# Mutating a minibinder against a TetR/AcrR family regulator

How does a small protein grip a surface that is part grease, part charge and part bare backbone? This site mixes aromatic rings and prolines, which invite close packing, with basic side chains and peptide groups, which need polar partners if water is displaced.

The target is an alphaproteobacterial protein containing a TetR/AcrR family transcriptional regulator C-terminal domain, and the binder has 66 residues.

Target sequence: MALQKETVVATAMTLLDEVGVEGLTMRALAKALNVQAPTLYWHFPSKQDLLDKIADAIIAPAVAATDTSQDPDAVLSSLARAMRNALLAHRDGAKVYAGTYAVGANVLKLADIALEALLKKQLDEQAATDAMFNLVYFVLGSTIEEQAFRDRWRSDEDYSGGEKQLIAAIGTRFPALRRCAGAIIESDFEKRFKEGVGAFLRGLEGADAVGGSRS

Starting binder: SEEAEERARGLLALVERLRARGRVPDADAERLKAYVRRVHAYGDEEAKREFLRLLGQHVSADTPML

This is the structural model for those sequences.
Amino acid sequence: MALQKETVVATAMTLLDEVGVEGLTMRALAKALNVQAPTLYWHFPSKQDLLDKIADAIIAPAVAATDTSQDPDAVLSSLARAMRNALLAHRDGAKVYAGTYAVGANVLKLADIALEALLKKQLDEQAATDAMFNLVYFVLGSTIEEQAFRDRWRSDEDYSGGEKQLIAAIGTRFPALRRCAGAIIESDFEKRFKEGVGAFLRGLEGADAVGGSRS
Amino acid sequence: SEEAEERARGLLALVERLRARGRVPDADAERLKAYVRRVHAYGDEEAKREFLRLLGQHVSADTPML
């Protein structure tokens, strides 16, 4: 039976969840698909070609989850949350997405949804483009850091050691860090993400006021 | 089509990487590239089968892509 590109990507995503991006090899994929290496090279001439397709597939649920029937701020908030959830659903998902030139259909659709909402907020073409990229950078950066944190501190015991090391390093030399140490140690990634999106959207309202009127 | 052009470009680059790393002799690299061009230009299914066969003489699942 002819090998389907979609089947290769789905199998690769399963392997990604099992072994992470560094463990995703042509050997593992060829074995899982019961095919010879040349057949895989035909579909994906490089590992990066494969990762680009995986990245688009990872983000596909975010397209379905973004509710476009809302006002622009709610659309942008829904998009940011949907992207974060899609990236978190796969081991190394944010790392794979960030490392790719994903110009697949799902990536382009999310970008178009974001731009449409931003243009409805009366941002000009440049401002809407910058805002879209900045929102994506925030989603990626926060999600990469969340996944890295969970990889580094797999247990509460591990994190307790990291907390003590941080407190010791802060000492008395960094008074703002010392004052905020309790809040820094509290690892509520979802709450911080929601607050960051809110701050981003409020910042756009200021840009609207400046760009749209001198009165 | 844009997908077909992207595939041809990727496969030509793959063959050149293998040649440069000494995995494929120069003569076979030129034959592999010719097969890619025939598939791209004409949809030549025999060229595709010959590409897979010849490439398979030089690579395996253990061949590093990176």
């Amino acid at each position: 039976m002819a090998l389907q590109k979609e089947t290769v990507v789905a199998t690769a995503m399963t392997l990604l969840d099992e072994v992470g991006v560094e463990g995703l090899t042509m050997r593992a994929l060829a074995k899982a698909l019961n095919v010879q290496a040349p057949t895989l090279y035909w579909h994906f001439p490089s590992k990066q070609d494969l990762l680009d397709k995986i990245a688009d597939a990872i983000i596909a649920p975010a397209v379905a989850a973004t509710d476009t029937s809302q006002d622009p701020d709610a659309v942008l908030s829904s998009l940011a949350r949907a992207m974060r959830n899609a990236l978190l659903a796969h081991r190394d998902g944010a790392k794979v997405y960030a490392g790719t030139y994903a110009v697949g259909a799902n990536v382009l659709k999310l970008a178009d949804i974001a731009l449409e909402a931003l243009l409805k907020k009366q941002l000009d073409e440049q401002a809407a483009t910058d805002a879209m990229f900045n929102l994506v950078y925030f989603v990626l950066g926060s999600t990469i850091e969340e996944q890295a944190f969970r990889d580094r501190w797999r247990s509460d015991e591990d994190y307790s050691g990291g907390e003590k090391q941080l407190i010791a390093a802060i000492g008395t030399r960094f008074p703002a860090l010392r004052r905020c140490a309790g809040a820094i140690i509290e690892s509520d990634f979802e709450k911080r993400f929601k607050e960051g999106v809110g701050a981003f959207l409020r910042g756009l309202e200021g840009a609207d006021a400046v760009g749209g009127s001198r009165s | 089509s844009e997908e077909a052009e992207e595939r041809a470009r990727g496969l030509l680059a793959l063959v050149e990487r293998l040649r440069a790393r000494g995995r494929v002799p120069d003569a076979d690299a030129e034959r592999l590239k010719a097969y890619v061009r025939r598939v791209h230009a004409y949809g030549d299914e025999e060229a595709k089968r010959e590409f897979l066969r010849l490439l398979g003489q030089h690579v395996s699942a253990d061949t590093p892509m990176l």

All structures and binding effects here are computed, not measured, and may be mistaken.

Initially, the binder's three helices gather around the target's Trp42, while its C-terminal tail runs past the target's Arg27 and Tyr41. Each mutant is built from, and compared with, the best design so far: the parent sequence.

## Phe51Leu, Ser60Arg and Ala61Thr

This mutant has leucine in place of Phe51, arginine in place of Ser60 and threonine in place of Ala61. The originals respectively pack against the target's Trp42, graze its Ala37 and hydrogen-bond with its Arg27 backbone. Is the mutant predicted to bind worse than the parent sequence?

Result: Yes, worse.

No reliable bound structure emerges. Losing ring-to-ring packing on the target's Trp42 is one possible cause.

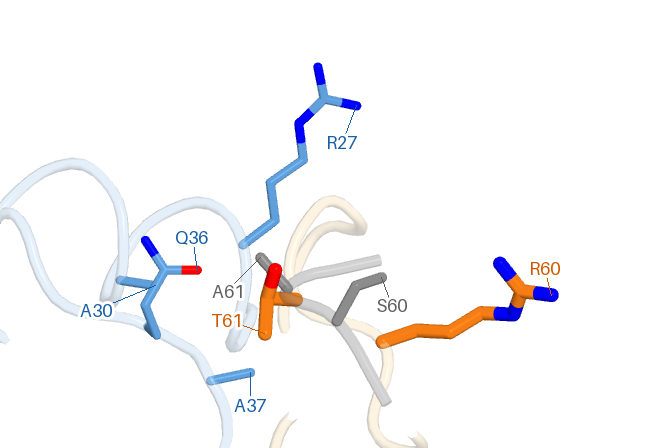
Ala61Thr and Ser60Arg, overlaid on the parent's pose near the target's Arg27, Gln36 and Ala37, with old side chains gray, new ones orange and target residues blue. In every panel, a dashed line is a polar contact in that particular model; some don't hold up in repeat predictions, and the text doesn't count them.

## Asp62Asn and Met65Trp

Asparagine goes in place of Asp62, which forms a salt bridge with the target's Arg27. Tryptophan goes in place of Met65, which touches the target's Met26, Tyr41 and Ser46. Is predicted binding tighter or looser?

Result: Tighter, and this becomes the parent sequence.

Asn62 hydrogen-bonds to the target's Arg27. Trp65 keeps methionine's partners, adds the target's Thr25, Leu29, Lys47 and Leu50, and hydrogen-bonds to its Phe44 backbone. The broad ring probably fills this pocket better, although the two mutations cannot be separated.

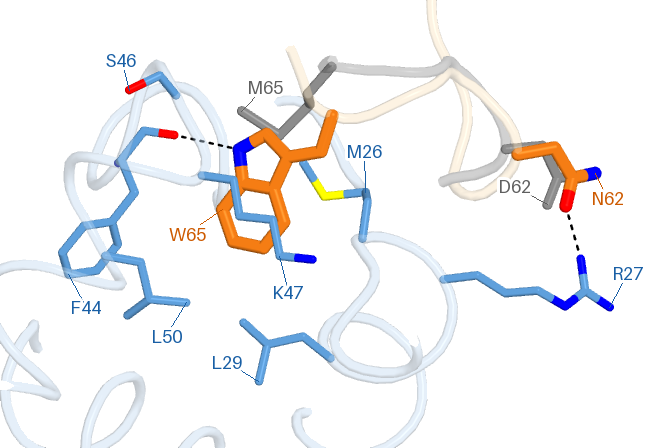
Met65Trp and Asp62Asn with the target's Met26, Arg27, Leu29, Phe44, Lys47 and Leu50.

## Phe51Met, Val59Pro and Asn62Gln

Next come methionine in place of Phe51, proline in place of Val59 and glutamine in place of Asn62. On the target, Phe51 contacts Trp42, Val59 contacts Pro38 and Tyr41, and Asn62 contacts Arg27. Is modelled binding better, worse or the same?

Result: Far worse.

The complex cannot be placed with confidence. The ring at binder position 51 is gone again, and proline may constrain the tail awkwardly.

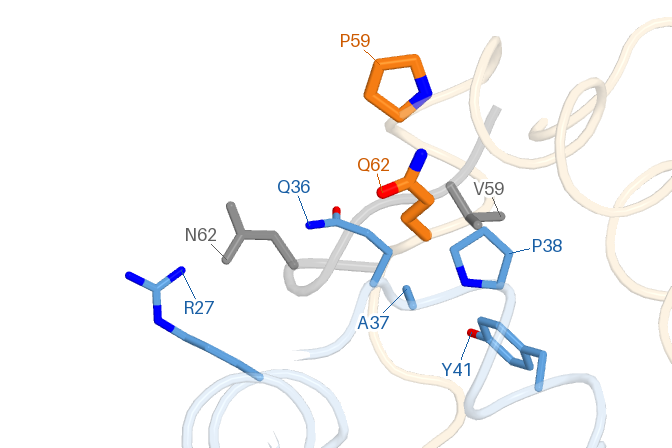
Asn62Gln and Val59Pro, overlaid on the parent's pose near the target's Arg27, Pro38 and Tyr41.

## Leu52Met and Pro64Asp

Methionine in place of Leu52 changes a contact with the target's Pro38 and Trp42. Aspartate in place of Pro64 changes a residue whose backbone hydrogen-bonds to the target's Tyr41. Should we expect to keep, gain or lose binding?

Result: A gain is likely, and both mutations carry forward.

Met52 keeps leucine's partners and also reaches the target's Thr39, plausibly through its longer, flexible chain. Asp64 only skims the surface, and the binder's Leu66 now supplies the backbone hydrogen bond to the target's Tyr41.

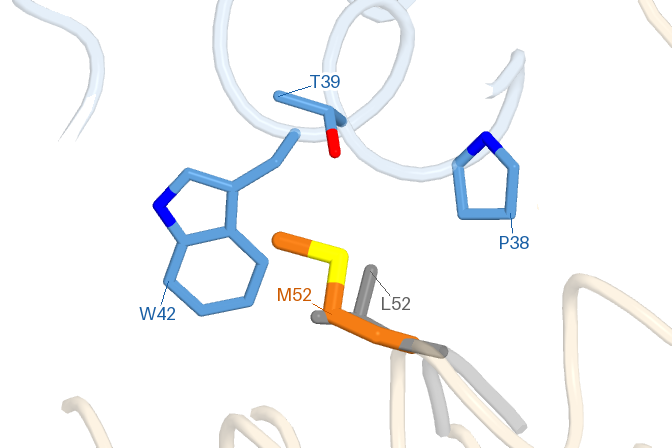
Leu52Met beside the target's Pro38, Thr39 and Trp42.

## Asn62Trp and Trp65Ser

Here tryptophan goes in place of Asn62, now barely reaching the target's Arg27, and serine in place of Trp65, which fills the pocket by the target's Met26. Would you expect a looser hold?

Result: Yes, the predicted hold is much looser.

Trp62 finds the target's Tyr41, but Ser65 makes no lasting contact, and the binder's Ala61 loses its backbone hydrogen bond. A ring elsewhere apparently cannot compensate for an emptied pocket.

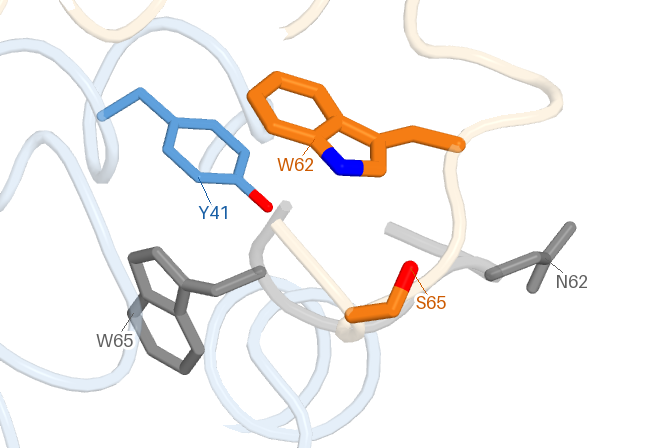
Trp65Ser and Asn62Trp near the target's Tyr41, with the old binder overlaid on the new pose.

## Lys48Met and Asn62Ser

We have methionine in place of Lys48, which lies against the target's Trp42, and serine in place of Asn62, which grazes its Arg27. Is computed binding worse?

Result: Yes, worse.

Both replacements keep similar contacts, though the binder's Met52 loses the target's Thr39. Lysine's charge may suit the neighboring aromatic ring, but the contacts explain little.

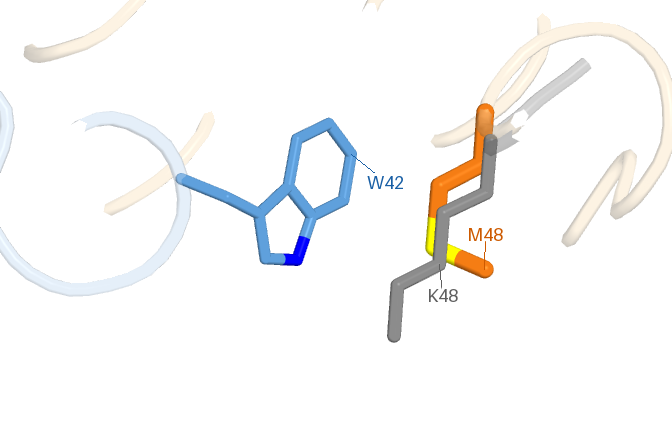
Lys48Met beside the target's Trp42.

## Arg7Gln, Lys48Met and Ser60Lys

This mutant puts glutamine in place of Arg7 and methionine in place of Lys48, both neighbors of the target's Trp42. It also puts lysine in place of Ser60, which brushes the target's Met26 and Ala37. Is the modelled complex tighter or looser?

Result: Far looser.

The binder shifts: Gln7 grazes the target's Arg81, Met48 meets its Asn85 and Lys60 brushes its Ala60. Removing both positive side chains around the target's Trp42 may unseat the helices.

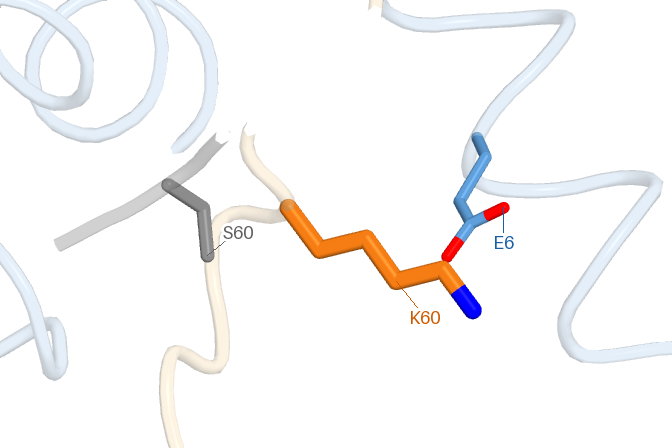
Ser60Lys near the target's Glu6, with the old binder overlaid on the new pose.

## Ala61Phe, Thr63Trp and Asp64Phe

The tail receives phenylalanine in place of Ala61, tryptophan in place of Thr63 and phenylalanine in place of Asp64. Ala61 bonds to the target's Arg27 backbone, while the others lightly touch its Met26 region. Is the prediction better, worse or the same?

Result: Far worse.

No dependable binding arrangement appears. So many large rings may overcrowd a stretch that runs close to the target.

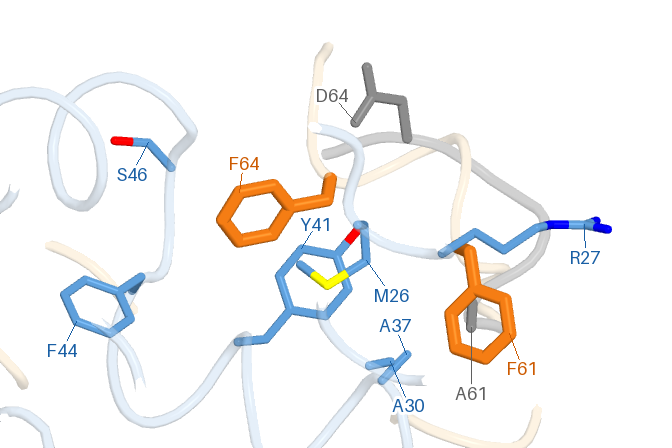
Ala61Phe and Asp64Phe with the target's Met26, Arg27, Ala30 and Tyr41.

## Leu14Phe, Met52Asn and Asn62Gln

Now phenylalanine goes in place of Leu14, asparagine in place of Met52 and glutamine in place of Asn62. On the target, Leu14 touches Tyr41 and Pro45, Met52 spans Pro38, Thr39 and Trp42, and Asn62 grazes Arg27. Is binding expected to hold, rise or fall?

Result: It is likely to fall sharply.

Phe14 and Gln62 keep the old contacts, but Asn52 retains only the target's Pro38. A short polar amide seems poorly matched to this largely nonpolar patch.

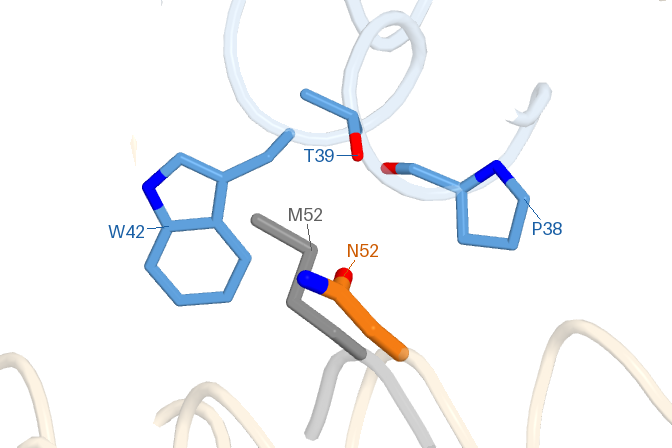
Met52Asn with the target's Pro38, Thr39 and Trp42.

## Trp65Ser and Leu66Met

Serine goes in place of the pocket-filling Trp65, and methionine in place of Leu66, whose backbone bonds to the target's Tyr41. Would this loosen the predicted grip?

Result: Yes, greatly.

Ser65 again finds no stable partner, Met66 only brushes the target's Tyr41 and Lys47, and the binder's Ala61 loses its backbone bond. The repeat suggests that Trp65 anchors the whole tail.

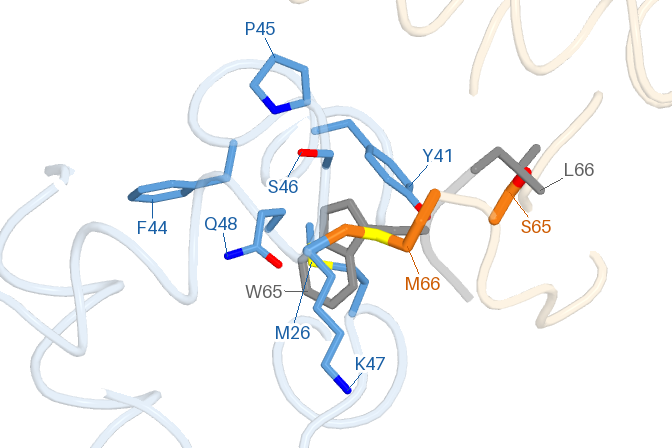
Trp65Ser and Leu66Met near the target's Met26, Tyr41 and Lys47.

## Leu11Phe, Arg17Asn and Leu55Ala

The mutations are phenylalanine in place of Leu11, asparagine in place of Arg17 and alanine in place of Leu55. On the target, Leu11 covers Trp42 and Pro45, Arg17 hydrogen-bonds to the Pro45 backbone, and Leu55 rests on Pro38. Is predicted binding worse?

Result: Yes, far worse.

The bound structure is too uncertain to read. Crowding from phenylalanine, asparagine's short reach and a gap left by alanine could each contribute.

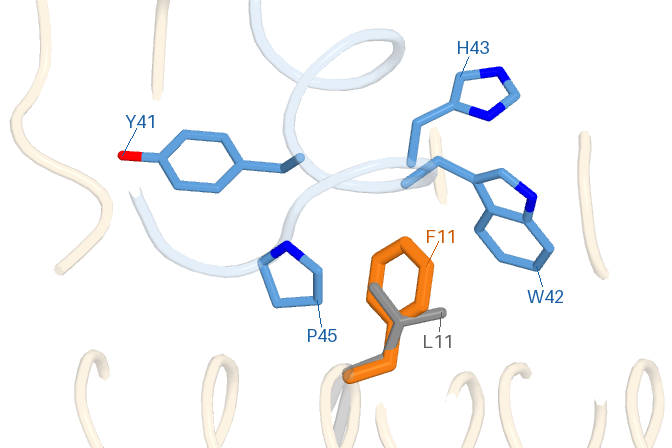
Leu11Phe, overlaid on the parent's pose near the target's Tyr41, Trp42 and Pro45.

## Gly56Asn and Ser60Asn

Asparagine goes in place of both Gly56, which skims the target's Pro38, and Ser60, which skims its Met26 and Ala37. Is the computed hold tighter or looser?

Result: Looser.

Asn56 packs against the target's Pro38, while Asn60 still grazes its Ala37. The contacts do not explain the loss, though small residues may suit the turn out of the binder's third helix.

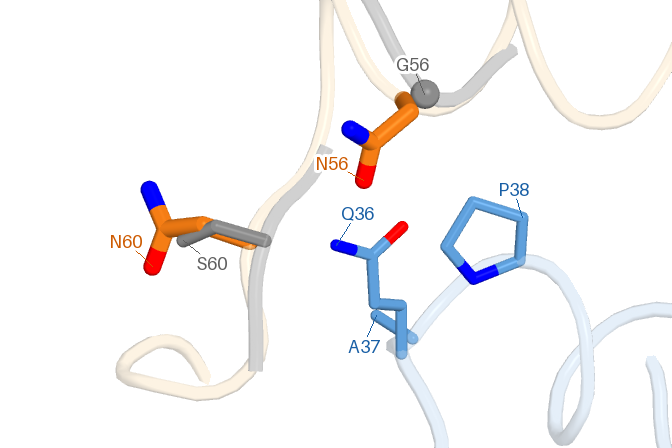
Gly56Asn and Ser60Asn beside the target's Gln36, Ala37 and Pro38.

## His58Tyr, Ala61Asp and Leu66Val

This mutant has tyrosine in place of His58, aspartate in place of Ala61 and valine in place of Leu66. His58 has no regular partner, while the other two use their backbones to bond with the target's Arg27 and Tyr41, respectively. Is modelled binding better, worse or the same?

Result: Better, making this the parent sequence.

Both backbone bonds survive. Asp61 also packs against the target's Ala30 and Gln36 and hydrogen-bonds to its Ala37 backbone, while Val66 adds packing on its Tyr41. Tyr58 stays unengaged. Trp65 trades its bond to the target's Phe44 for packing there and loses the target's Leu29. Aspartate's new backbone partner is a plausible, unproven source of the gain.

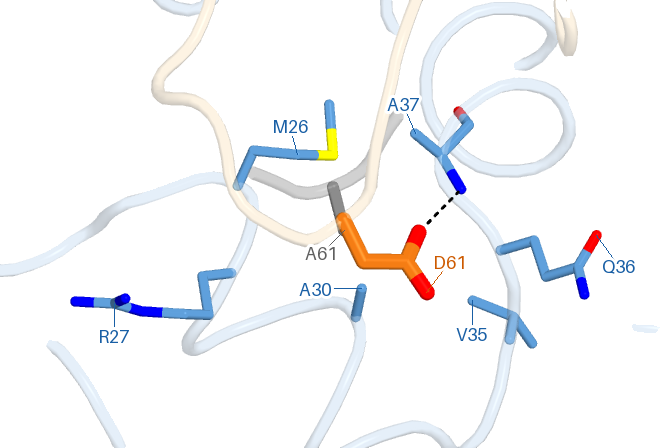
Ala61Asp with the target's Arg27, Ala30, Gln36 and Ala37.

## Lys48Met, Asn62Gln and Trp65Asp

Methionine goes in place of Lys48, beside the target's Trp42, glutamine in place of Asn62, near its Arg27, and aspartate in place of Trp65, in its pocket. Should binding be kept, gained or lost?

Result: A large loss is predicted.

Met48 and Gln62 contact the same partners. Asp65 hydrogen-bonds to the backbone of the target's Met26 and Arg27 but abandons most of the pocket. Those bonds apparently cannot replace the ring's packing.

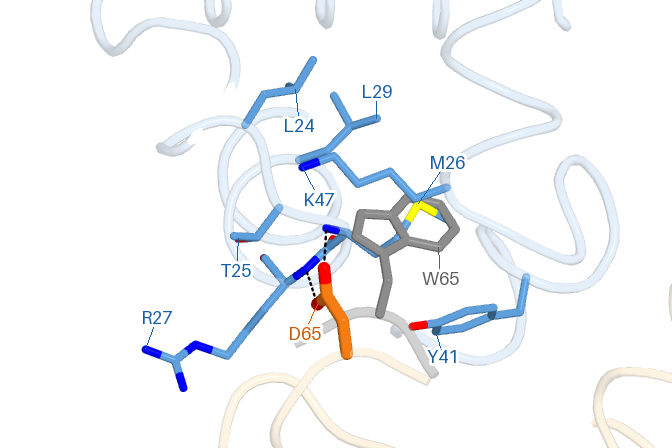
Trp65Asp with the target's Thr25, Met26, Arg27, Tyr41 and Lys47.

## Arg7Leu and Leu11Val

Leucine goes in place of Arg7, and valine in place of Leu11. Both originals touch the target's Trp42, and Leu11 also reaches its Pro45. Would you expect the hold to loosen?

Result: Yes, markedly, according to the prediction.

Leu7 touches the target's Trp42 and His43, but Val11 loses its Pro45, and the binder's Asp61 loses its bond to the target's Ala37. Valine may be too short, and arginine's charge may be missed.

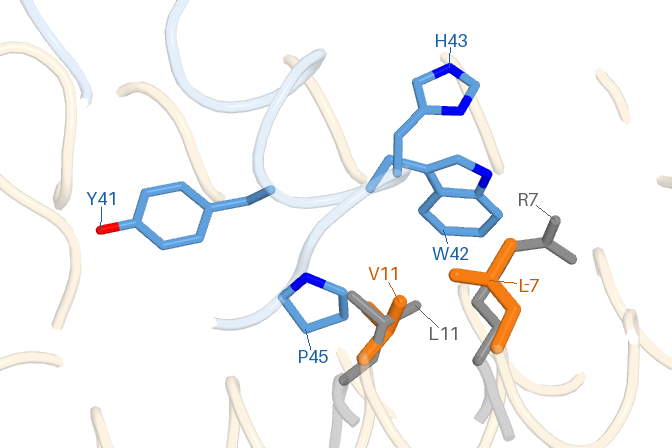
Arg7Leu and Leu11Val near the target's Trp42, His43 and Pro45.

## Leu11Lys and Lys48Arg

Here lysine goes in place of Leu11, which bridges the target's Trp42 and Pro45, and arginine in place of Lys48, another neighbor of that tryptophan. Is predicted binding worse?

Result: Yes, worse.

Both still pack on the target's Trp42, and Lys11 hydrogen-bonds to its backbone. However, Lys11 misses the target's Pro45, and the binder's Arg7 leaves the ring. Leucine's shape and nonpolar character seem a better fit.

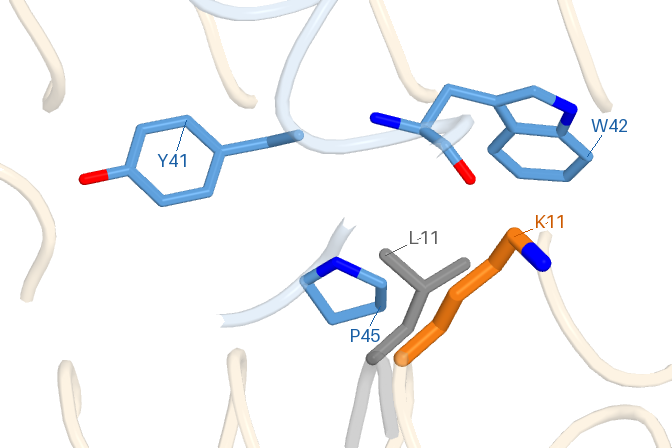
Leu11Lys beside the target's Tyr41, Trp42 and Pro45.

## Leu55Lys and Trp65Glu

Lysine in place of Leu55 alters a contact with the target's Pro38, and glutamate in place of Trp65 alters the pocket's occupant. Is the modelled complex tighter or looser?

Result: Far looser.

No trustworthy pose is found. Both mutations put charges where nonpolar surfaces meet, and stripping water from them is probably costly.

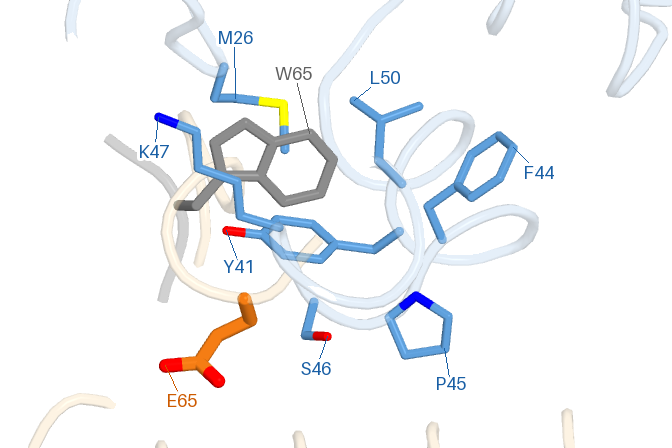
Trp65Glu, overlaid on the parent's pose near the target's Met26, Tyr41, Phe44 and Leu50.

## Arg17Gln and Val59Ile

Glutamine goes in place of Arg17, which bonds to the target's Pro45 backbone, and isoleucine in place of Val59, which touches its Ala37, Pro38 and Tyr41. Is computed binding better, worse or the same?

Result: Far worse.

Ile59 keeps valine's partners, but Gln17 makes no persistent contact, and the binder's Asp61 loses its bond to the target's Arg27. Arginine's reach may matter, or isoleucine may nudge the tail aside.

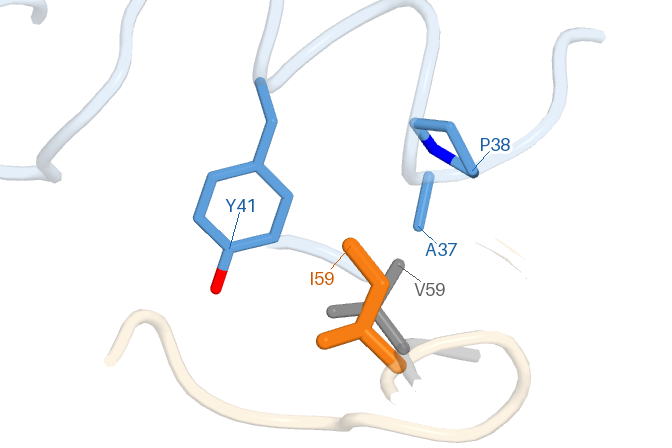
Val59Ile with the target's Ala37, Pro38 and Tyr41.

## What this target wants

The best design carries Met52, Tyr58, Asp61, Asn62, Asp64, Trp65 and Val66. It is predicted to bind far better than the starting binder, with a confidently modelled interface.

Final binder: SEEAEERARGLLALVERLRARGRVPDADAERLKAYVRRVHAYGDEEAKREFMRLLGQYVSDNTDWV

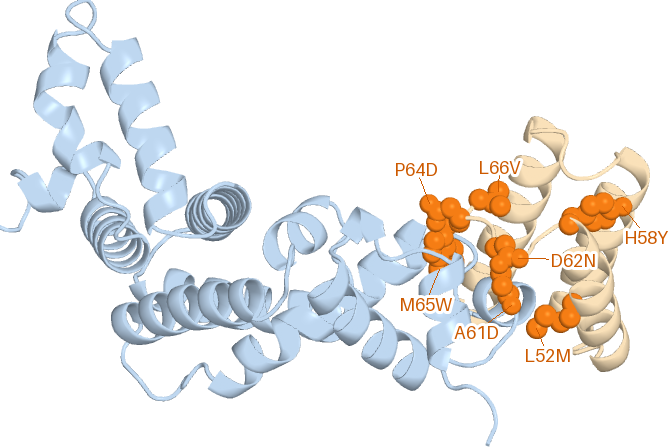
The final complex, with the target pale blue, the binder pale orange and side chains that differ from the start as orange spheres.

Every mutant combines mutations, so individual preferences remain inferences. The clearest pattern in the predictions favors tryptophan at binder position 65, in the pocket lined by the target's Met26, Tyr41, Phe44 and Leu50. Every mutant with a small or acidic residue there fares far worse.

Around the target's Pro38, Trp42 and Pro45, the predictions favor nonpolar packing from the binder's Leu11, Phe51, Met52, Leu55 and Val59, flanked by positively charged Arg7 and Lys48. They also favor long polar reach from the binder's Arg17 and compact Asp61, each bonding to target backbone, with Val66 against the target's Tyr41.

The predictions disfavor polar or shortened side chains in that nonpolar cluster, larger residues at binder position 60, and several bulky rings crowded into binder positions 61 to 64.